# Lessons from a minibinder on an ATP-cone domain

The target is an ATP-cone domain-containing protein from a Candidatus Saccharibacteria bacterium; the sequence used may be only one domain of it.

Target sequence: MNEPHVLKRKTGQPEKFDALKLHSSIVAACLAVRAHDGEAHITAERVCRHVLDWLTTKSEVTSADIRRIAATHLSNYHSEAGYMYEHHSLMV

The site is mostly helical. Target residues L20, I42, L52 and L55 offer greasy surface, while K16, E45, R49 and D53 bring charge. M1, E3 and P4 add a loop at the edge.

The binder is a 93-residue minibinder that meets this site mainly through its helices 3 and 4.

Starting design: MTKKEIREYMEKFKDMSPSDQVKVAQQLIELLEEQEDKIAKDLFNAYKEDLKTFFRLIKKKAKGEPLSKKEKRELYTSGVLLQIAANYLANLT

Structure prediction before any mutation:
């Protein structure tokens, strides 16, 4: 399956989807709400799995779309981490 | 397998033949299974179904068998998760 085309929310310019950056951002959000390292990484893997599954149905998304889906899934695991992720991803 | 070797293999992974991807995936599975710390064990348990799926489907592709649309999606997702797991392993210490 080909990678989806990702567009920056503010400029609309194409960018490559960076699954490692997504994973790291979720880990950081979990750590910010005092999750232990092991739980942060497991949560990030599961949220990334959900985002990746969703992406396989899309040909084109924005980075804002990815952030929204990731935040939704992260909130299901950790509501505070989901909030932190949603607001801190604007700081890239 | 060292952290540097893991990183080098994963940078090349998507450009490898399916046969080479099978070999690398098997090595990574074995490395994850050998981890003793609690975090790595928890990650192996979280990843093992995705690793099984990747291994099954990449073998099928290596044999030249066609993959269904669902199988192509599963291969993509499990492959990305394998690369993330390998990167995490390379950075653990």
């Amino acid at each position: 399956m080909n990678e989806p085309h990702v567009l920056k929310r503010k400029t609309g310019q194409p960018e490559k989807f960076d699954a490692l950056k997504l994973h790291s951002s979720i880990v950081a959000a979990c750590l910010a709400v005092r999750a232990h390292d092991g739980e942060a990484h497991i949560t990030a893997e599961r949220v990334c799995r959900h985002v990746l599954d969703w992406l396989t149905t899309k040909s084109e998304v924005t980075s804002a779309d990815i952030r929204r889906i990731a935040a939704t899934h992260l909130s299901n695991y950790h509501s505070e981490a989901g909030y932190m992720y949603e607001h801190h991803s604007l700081m890239v | 397998m060292t952290k540097k070797e893991i990183r080098e293999y994963m940078e090349k992974f998507k450009d490898m033949s399916p046969s080479d991807q099978v070999k690398v995936a098997q090595q990574l599975i074995e490395l994850l299974e050998e981890q003793e710390d609690k975090i790595a064990k928890d990650l192996f348990n979280a990843y093992k179904e995705d690793l099984k799926t990747f291994f099954r489907l990449i073998k099928k592709k290596a044999k030249g068998e066609p993959l269904s649309k669902k199988e192509k999606r599963e291969l993509y997702t499990s492959g990305v998760l394998l690369q993330i797991a390998a990167n995490y392993l390379a950075n653990l210490t």

Nothing here is measured: the structures are computed, and the effect of each swap is inferred from how a structure prediction model rates the resulting interface.

## 1. Position 87

Problem: Binder N87 sits late in helix 4. What does one extra carbon do, in the swap N87->Q?

Solution: The modelled interface improves, and this variant becomes the best design so far. N87 packs on target L20, yet Q87 only grazes it. Elsewhere, binder L81 and I84 gain contact with target C48, while L43 loses H41 and R73 loses T56. This mixed exchange doesn't clearly explain the gain.

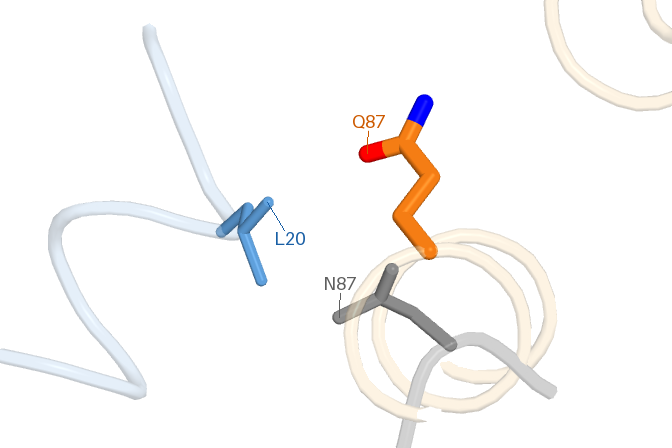
The swap N87->Q in close-up, with the old side chain in gray, the new one in orange and target L20 in blue. Throughout, dashed lines are the polar contacts of just the one model drawn; the description keeps to bonds found in a majority of the models.

## 2. Position 46

Problem: Binder A46 lies in helix 3. Can this small, apolar residue become small and polar, in the swap A46->S?

Solution: The modelled interface deteriorates sharply, so the best design so far stays. A46 packs on target H41 and I42; with S46, the model settles on no trustworthy arrangement. A likely reason is that serine's hydroxyl is poorly suited to a spot beside greasy I42.

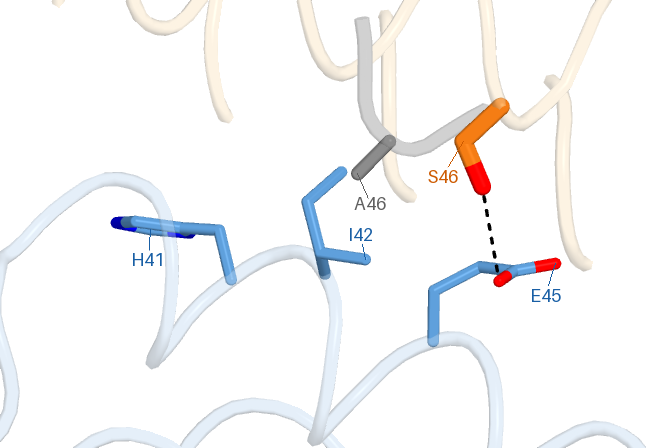
The swap A46->S, with target H41, I42 and E45.

## 3. Position 42

Problem: Binder D42 is near the start of helix 3. Does the acid still work when it is one carbon longer, in the swap D42->E?

Solution: No: there is a severe deterioration in the modelled interface, and the swap is dropped. The D42 side chain hydrogen-bonds to the backbone of target G38 and packs against that residue. E42 yields no reliable pose. Charge is unchanged, so the added length is the probable culprit.

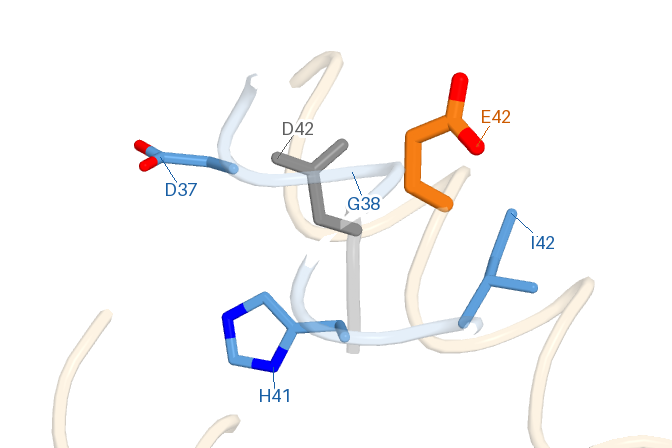
The swap D42->E, with target D37, G38, H41 and I42.

## 4. Positions 59, 77 and 80

Problem: Three swaps arrive together: K59->R in helix 3, and T77->I and V80->T in helix 4. One keeps its charge, one becomes greasier and one more polar. What is the net effect?

Solution: The modelled interface improves, and all three swaps are carried forward. T77 packs on target L52 and hydrogen-bonds to D53; I77 gives up that bond but packs on R49, L52 and D53. T80 keeps V80's contact with L52, and residue 59 touches nothing steadily in either form. Nearby, binder R73 gains a salt bridge with target D53, and E74 gains one with R49. Those new charge pairs may help, but the three swaps can't be credited separately.

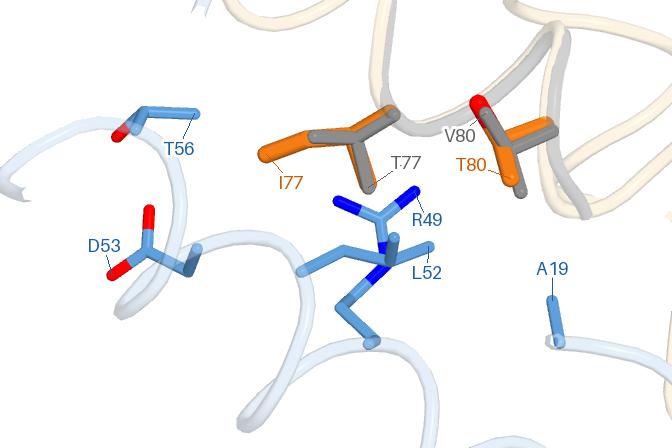
The swaps T77->I and V80->T, with target A19, R49, L52, D53 and T56.

## 5. Position 47

Problem: Binder Y47 is in the middle of helix 3. How much does its hydroxyl matter, in the swap Y47->F?

Solution: A great deal, by this prediction: the modelled interface deteriorates badly, and Y47 stays. Y47 packs on target H23 and E45 and hydrogen-bonds to H23. F47 keeps only E45. Binder D50, L81 and I84 each lose a contact too. Phenylalanine can't replace the hydroxyl's hydrogen bond, which probably contributes to the loss.

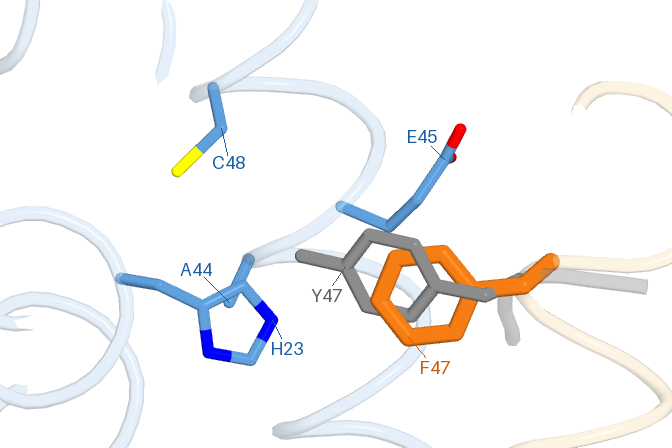
The swap Y47->F, with target H23, A44, E45 and C48.

## 6. Position 46 again

Problem: If polarity is one way to change A46, bulk is another. What does a larger, still apolar side chain do, in the swap A46->V?

Solution: The modelled interface deteriorates, though less drastically than with serine, and A46 is kept. V46 holds target H41 and I42 and adds E45. Meanwhile binder Y47 loses H23, D50 loses E45 and L81 loses C48. The extra bulk may disturb these neighbors.

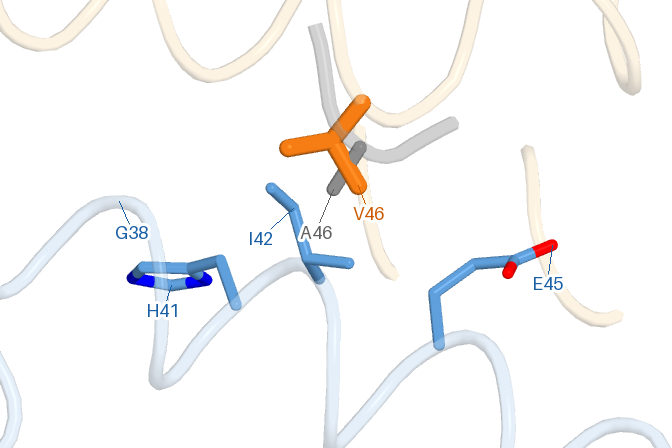
The swap A46->V, with target G38, H41, I42 and E45.

## 7. Position 40

Problem: Binder A40 lies in the loop leading into helix 3. What happens when a negative charge is placed there, in the swap A40->D?

Solution: The modelled interface improves, giving a new best design so far. A40 has no steady partner on the target, whereas D40 packs on G38. Binder L43 gains H41 and I42, and I77 gains T56. In exchange, D42 lets go of G38, and A46 of H41 and I42. The new loop contact may help, but the trade is too mixed to be sure.

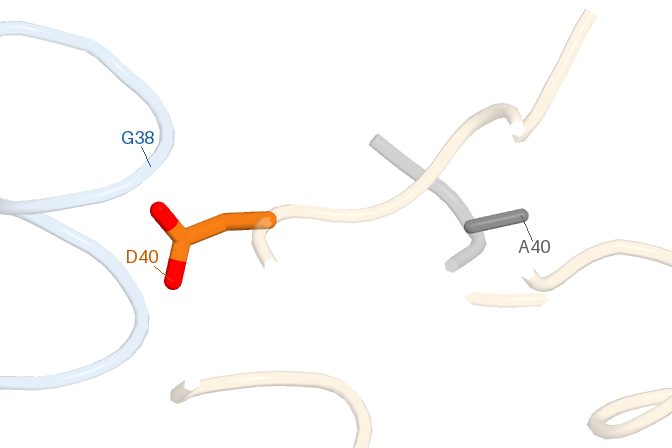
The swap A40->D beside target G38, with the old binder laid onto the new pose.

## 8. Positions 43, 81 and 83

Problem: Now L43->I in helix 3 joins L81->Y and Q83->L in helix 4. Does a reshaped greasy surface with one new aromatic ring serve better?

Solution: It does not; the modelled interface deteriorates, and the trio is set aside. I43 trades target I42 for D37 while holding H41. Y81 gains a hydrogen bond to H23 and packs on E45 and C48, but loses R49. L83 has no steady contact. Binder Y47 also loses E45, and R73 and I77 lose T56. New contacts evidently don't guarantee a better prediction, and no single swap can be blamed.

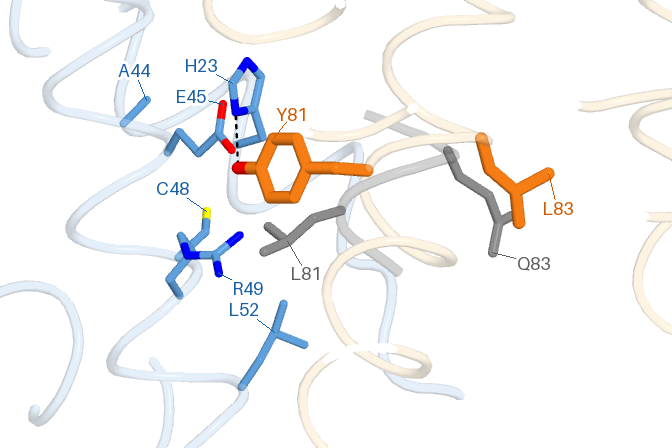
The swaps L81->Y and Q83->L, with target H23, A44, E45, C48, R49 and L52.

## 9. Position 76

Problem: Binder Y76 is a large aromatic residue in helix 4. What is lost when the ring is removed, in the swap Y76->A?

Solution: Very little: the modelled interface holds about level, and the best design so far is unchanged. Y76 packs on target M1, E3, L52 and T56, while A76 keeps only M1. The ring's many contacts apparently add little to the prediction.

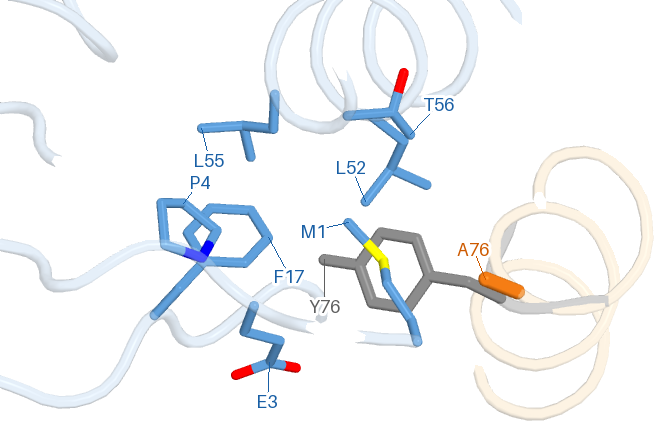
The swap Y76->A, with target M1, E3, P4, F17, L52, L55 and T56.

## 10. Positions 14, 76 and 84

Problem: K14->N in helix 1 comes with Y76->H and I84->K in helix 4. Can the binder shed one lysine and bury another near the site's greasy end?

Solution: The modelled interface deteriorates heavily, and none of the three is adopted. N14 removes a like-charge clash with target K16. H76 keeps only E3. K84 retains L20 and H23 and gains a hydrogen bond to S24, but loses C48. A charged lysine in place of greasy isoleucine is a plausible cause, though the combination leaves this unproven.

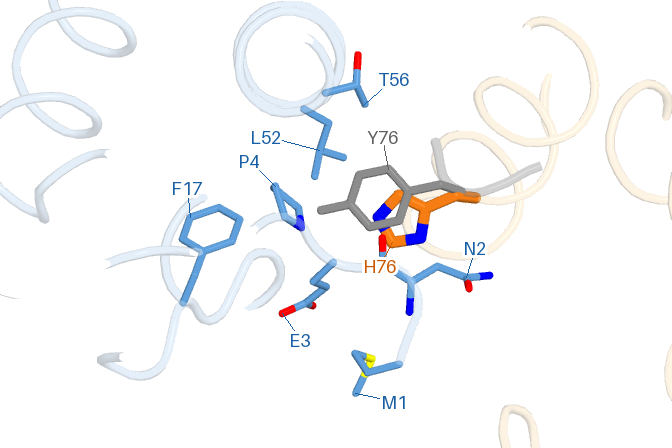
The swap Y76->H, with target M1, N2, E3, P4, F17, L52 and T56.

## 11. Position 81

Problem: Binder L81 faces the target from helix 4. Is a much shorter apolar side chain enough, in the swap L81->A?

Solution: It isn't; the modelled interface suffers a large deterioration, and L81 remains. Leucine packs on target R49 and L52, but A81 merely brushes E45. Alanine is probably too small to fill the space.

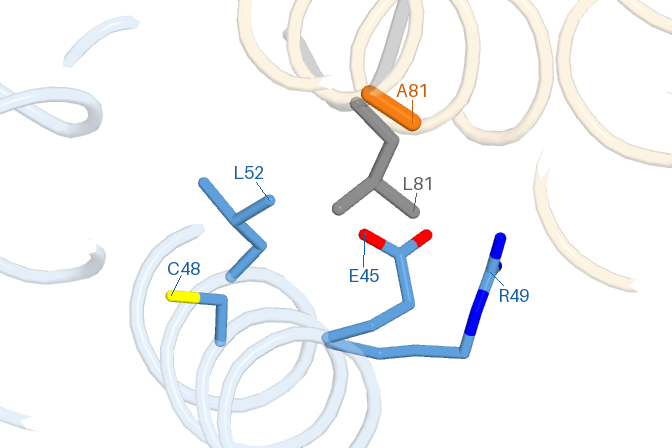
The swap L81->A, with target E45, C48, R49 and L52.

## 12. Position 81, larger

Problem: If length matters here, would a big aromatic ring do better, in the swap L81->F?

Solution: Again the modelled interface deteriorates by a wide margin, and the swap is rejected. F81 keeps target R49 and L52 and adds E45 and C48. However, binder Y76 loses M1 and T56, and I77 loses L52. The ring may be too bulky for its neighbors to stay in place.

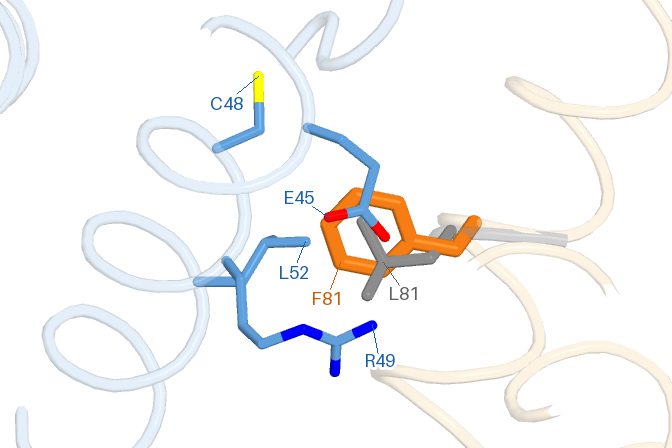
The swap L81->F, with target E45, C48, R49 and L52.

## 13. Position 81, in between

Problem: Valine is only one carbon smaller than leucine. Is that close enough, in the swap L81->V?

Solution: Even this brings a steep deterioration in the modelled interface, so leucine stays. V81 has just a light touch on target E45 and R49, and L52 is lost. Valine's shorter reach is the likely reason.

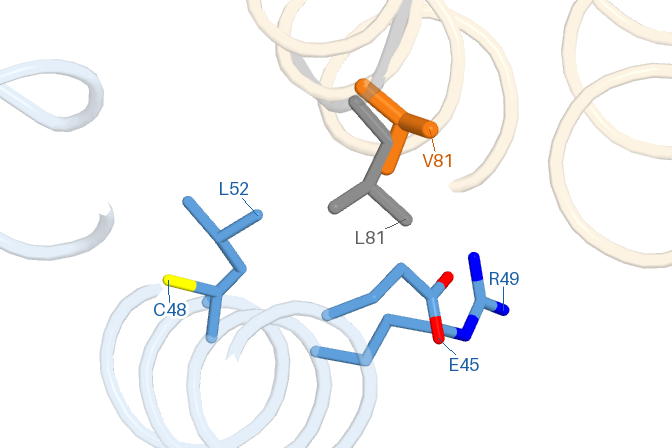
The swap L81->V, with target E45, C48, R49 and L52.

## 14. Position 76, without the hydroxyl

Problem: Back at binder Y76, does removing only the hydroxyl change anything, in the swap Y76->F?

Solution: The modelled interface is essentially unchanged, and Y76 is retained. F76 still packs on target E3, L52 and T56, losing only M1. The hydroxyl seems dispensable here, unlike the one on Y47.

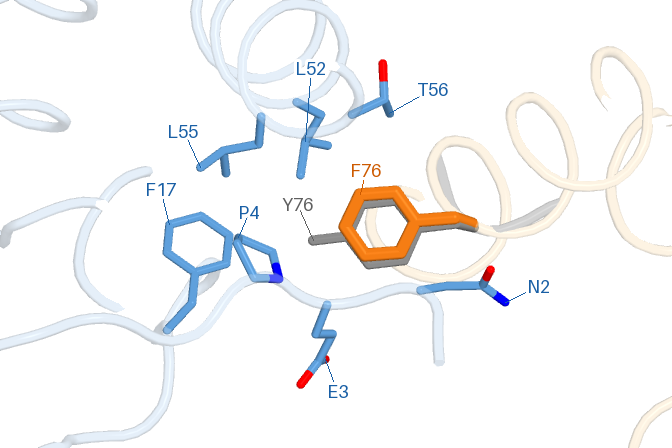
The swap Y76->F, with target N2, E3, P4, F17, L52, L55 and T56.

## 15. Position 76, small and polar

Problem: Can the same position take a small hydroxyl-bearing residue, in the swap Y76->S?

Solution: It can, with no real shift in the modelled interface; the best design so far stands. S76 has only a faint touch on target N2, and all of the tyrosine's contacts are gone. This edge position appears to tolerate changes in both size and polarity.

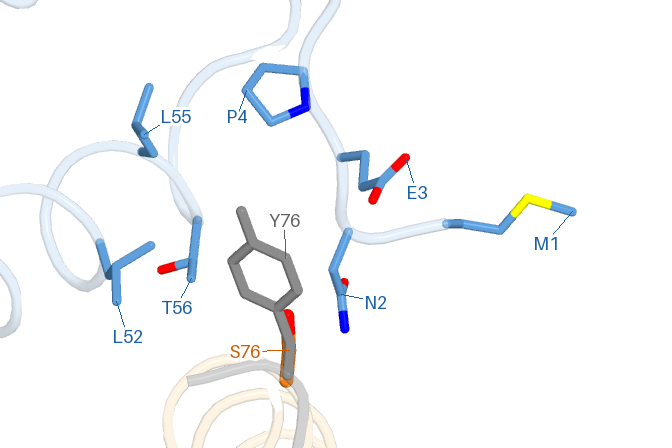
The swap Y76->S, with target M1, N2, E3, P4, L52, L55 and T56.

## 16. Positions 43, 50 and 87

Problem: L43->Y and D50->Y put two aromatic rings in helix 3, while Q87->V makes helix 4 greasier. Do bigger contacts pay?

Solution: The modelled interface deteriorates greatly, and the variant is discarded. Y43 keeps target H41 and I42 and adds E45. Y50 hydrogen-bonds to E45 and packs on R49, but D50's salt bridge with R49 is gone. V87 still packs on L20. Losing that charge pair may hurt, yet the swaps were never separated.

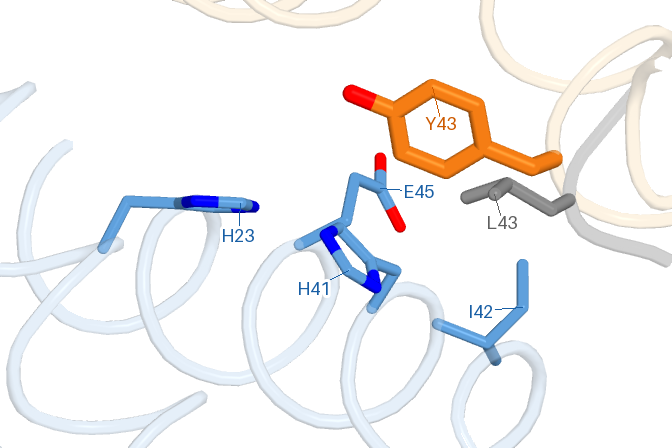
The swap L43->Y, with target H23, H41, I42 and E45.

## 17. Position 87 again

Problem: Does the end of helix 4 accept a positive charge, in the swap Q87->K?

Solution: Yes, but without benefit: the modelled interface stays about the same, and Q87 is kept. K87 packs on target L20 just as Q87 does, perhaps because both have long, flexible chains.

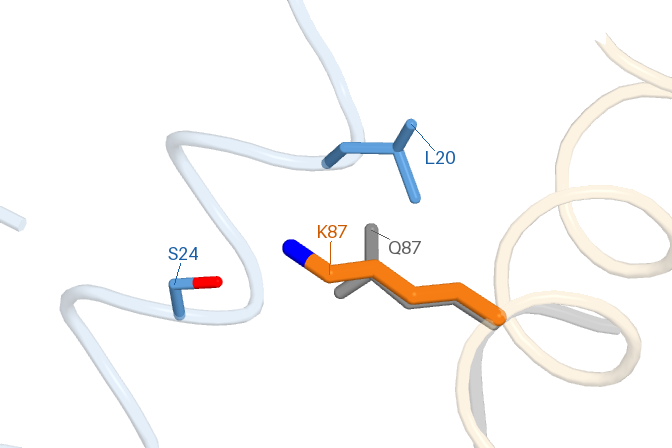
The swap Q87->K, with target L20 and S24.

## 18. Positions 43, 50 and 87, gently

Problem: L43->V and D50->E in helix 3 are conservative, while Q87->G strips a side chain from helix 4. Does the trio matter?

Solution: The modelled interface barely moves, and the best design so far is not replaced. V43 holds target H41 and I42 and adds G38. E50 keeps the salt bridge with R49, along with the like charge near E45. G87 loses L20. Preserved charge and greasy contact may explain the steadiness.

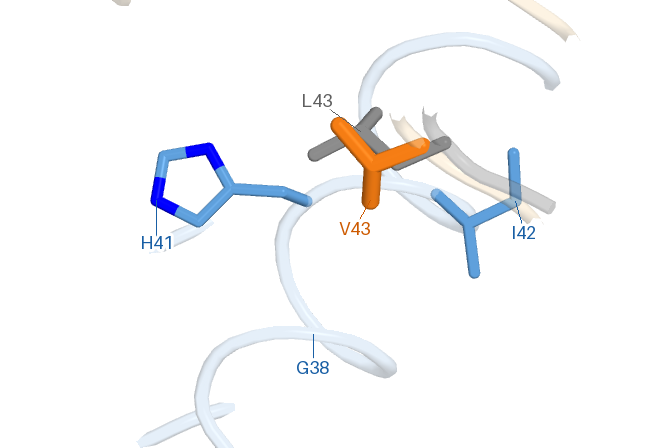
The swap L43->V, with target G38, H41 and I42.

## The design that comes out best

The overall best is the variant from problem 7. It carries N87->Q, K59->R, T77->I, V80->T and A40->D, and its modelled interface is far better than the starting design's.

Final design: MTKKEIREYMEKFKDMSPSDQVKVAQQLIELLEEQEDKIDKDLFNAYKEDLKTFFRLIRKKAKGEPLSKKEKRELYISGTLLQIAAQYLANLT

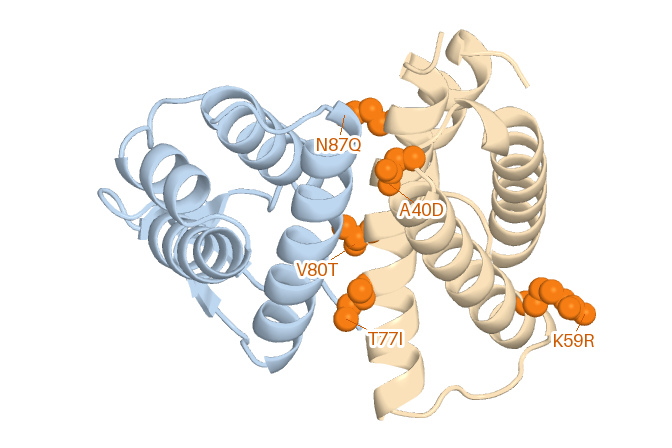
The whole final complex, with the target in pale blue, the binder in pale orange and the side chains that differ from the start as orange spheres.

## What this target wants from a binder

The predictions favor a greasy center with well-placed polar groups around it. At binder position 81, facing target R49 and L52, they favor leucine: alanine, valine and phenylalanine all fare far worse alone. Position 46, near H41 and I42, favors alanine over polar serine or bulkier valine.

Position 47 favors tyrosine, hydroxyl included. Position 42 favors aspartate over the longer glutamate, and aspartate at 40 helps.

Other lessons are less certain because swaps came together. An acid at 50 can pair with R49, and either aspartate or glutamate appears acceptable. Isoleucine at 77 arrived in an improving trio, while lysine at 84 appeared in a failing one, so keeping 84 greasy is a cautious choice.

Positions 76 and 87 look forgiving, and are reasonable places to adjust other properties. Above all, the predictions warn against chasing contacts: larger side chains often touched more of the target while the modelled interface got worse.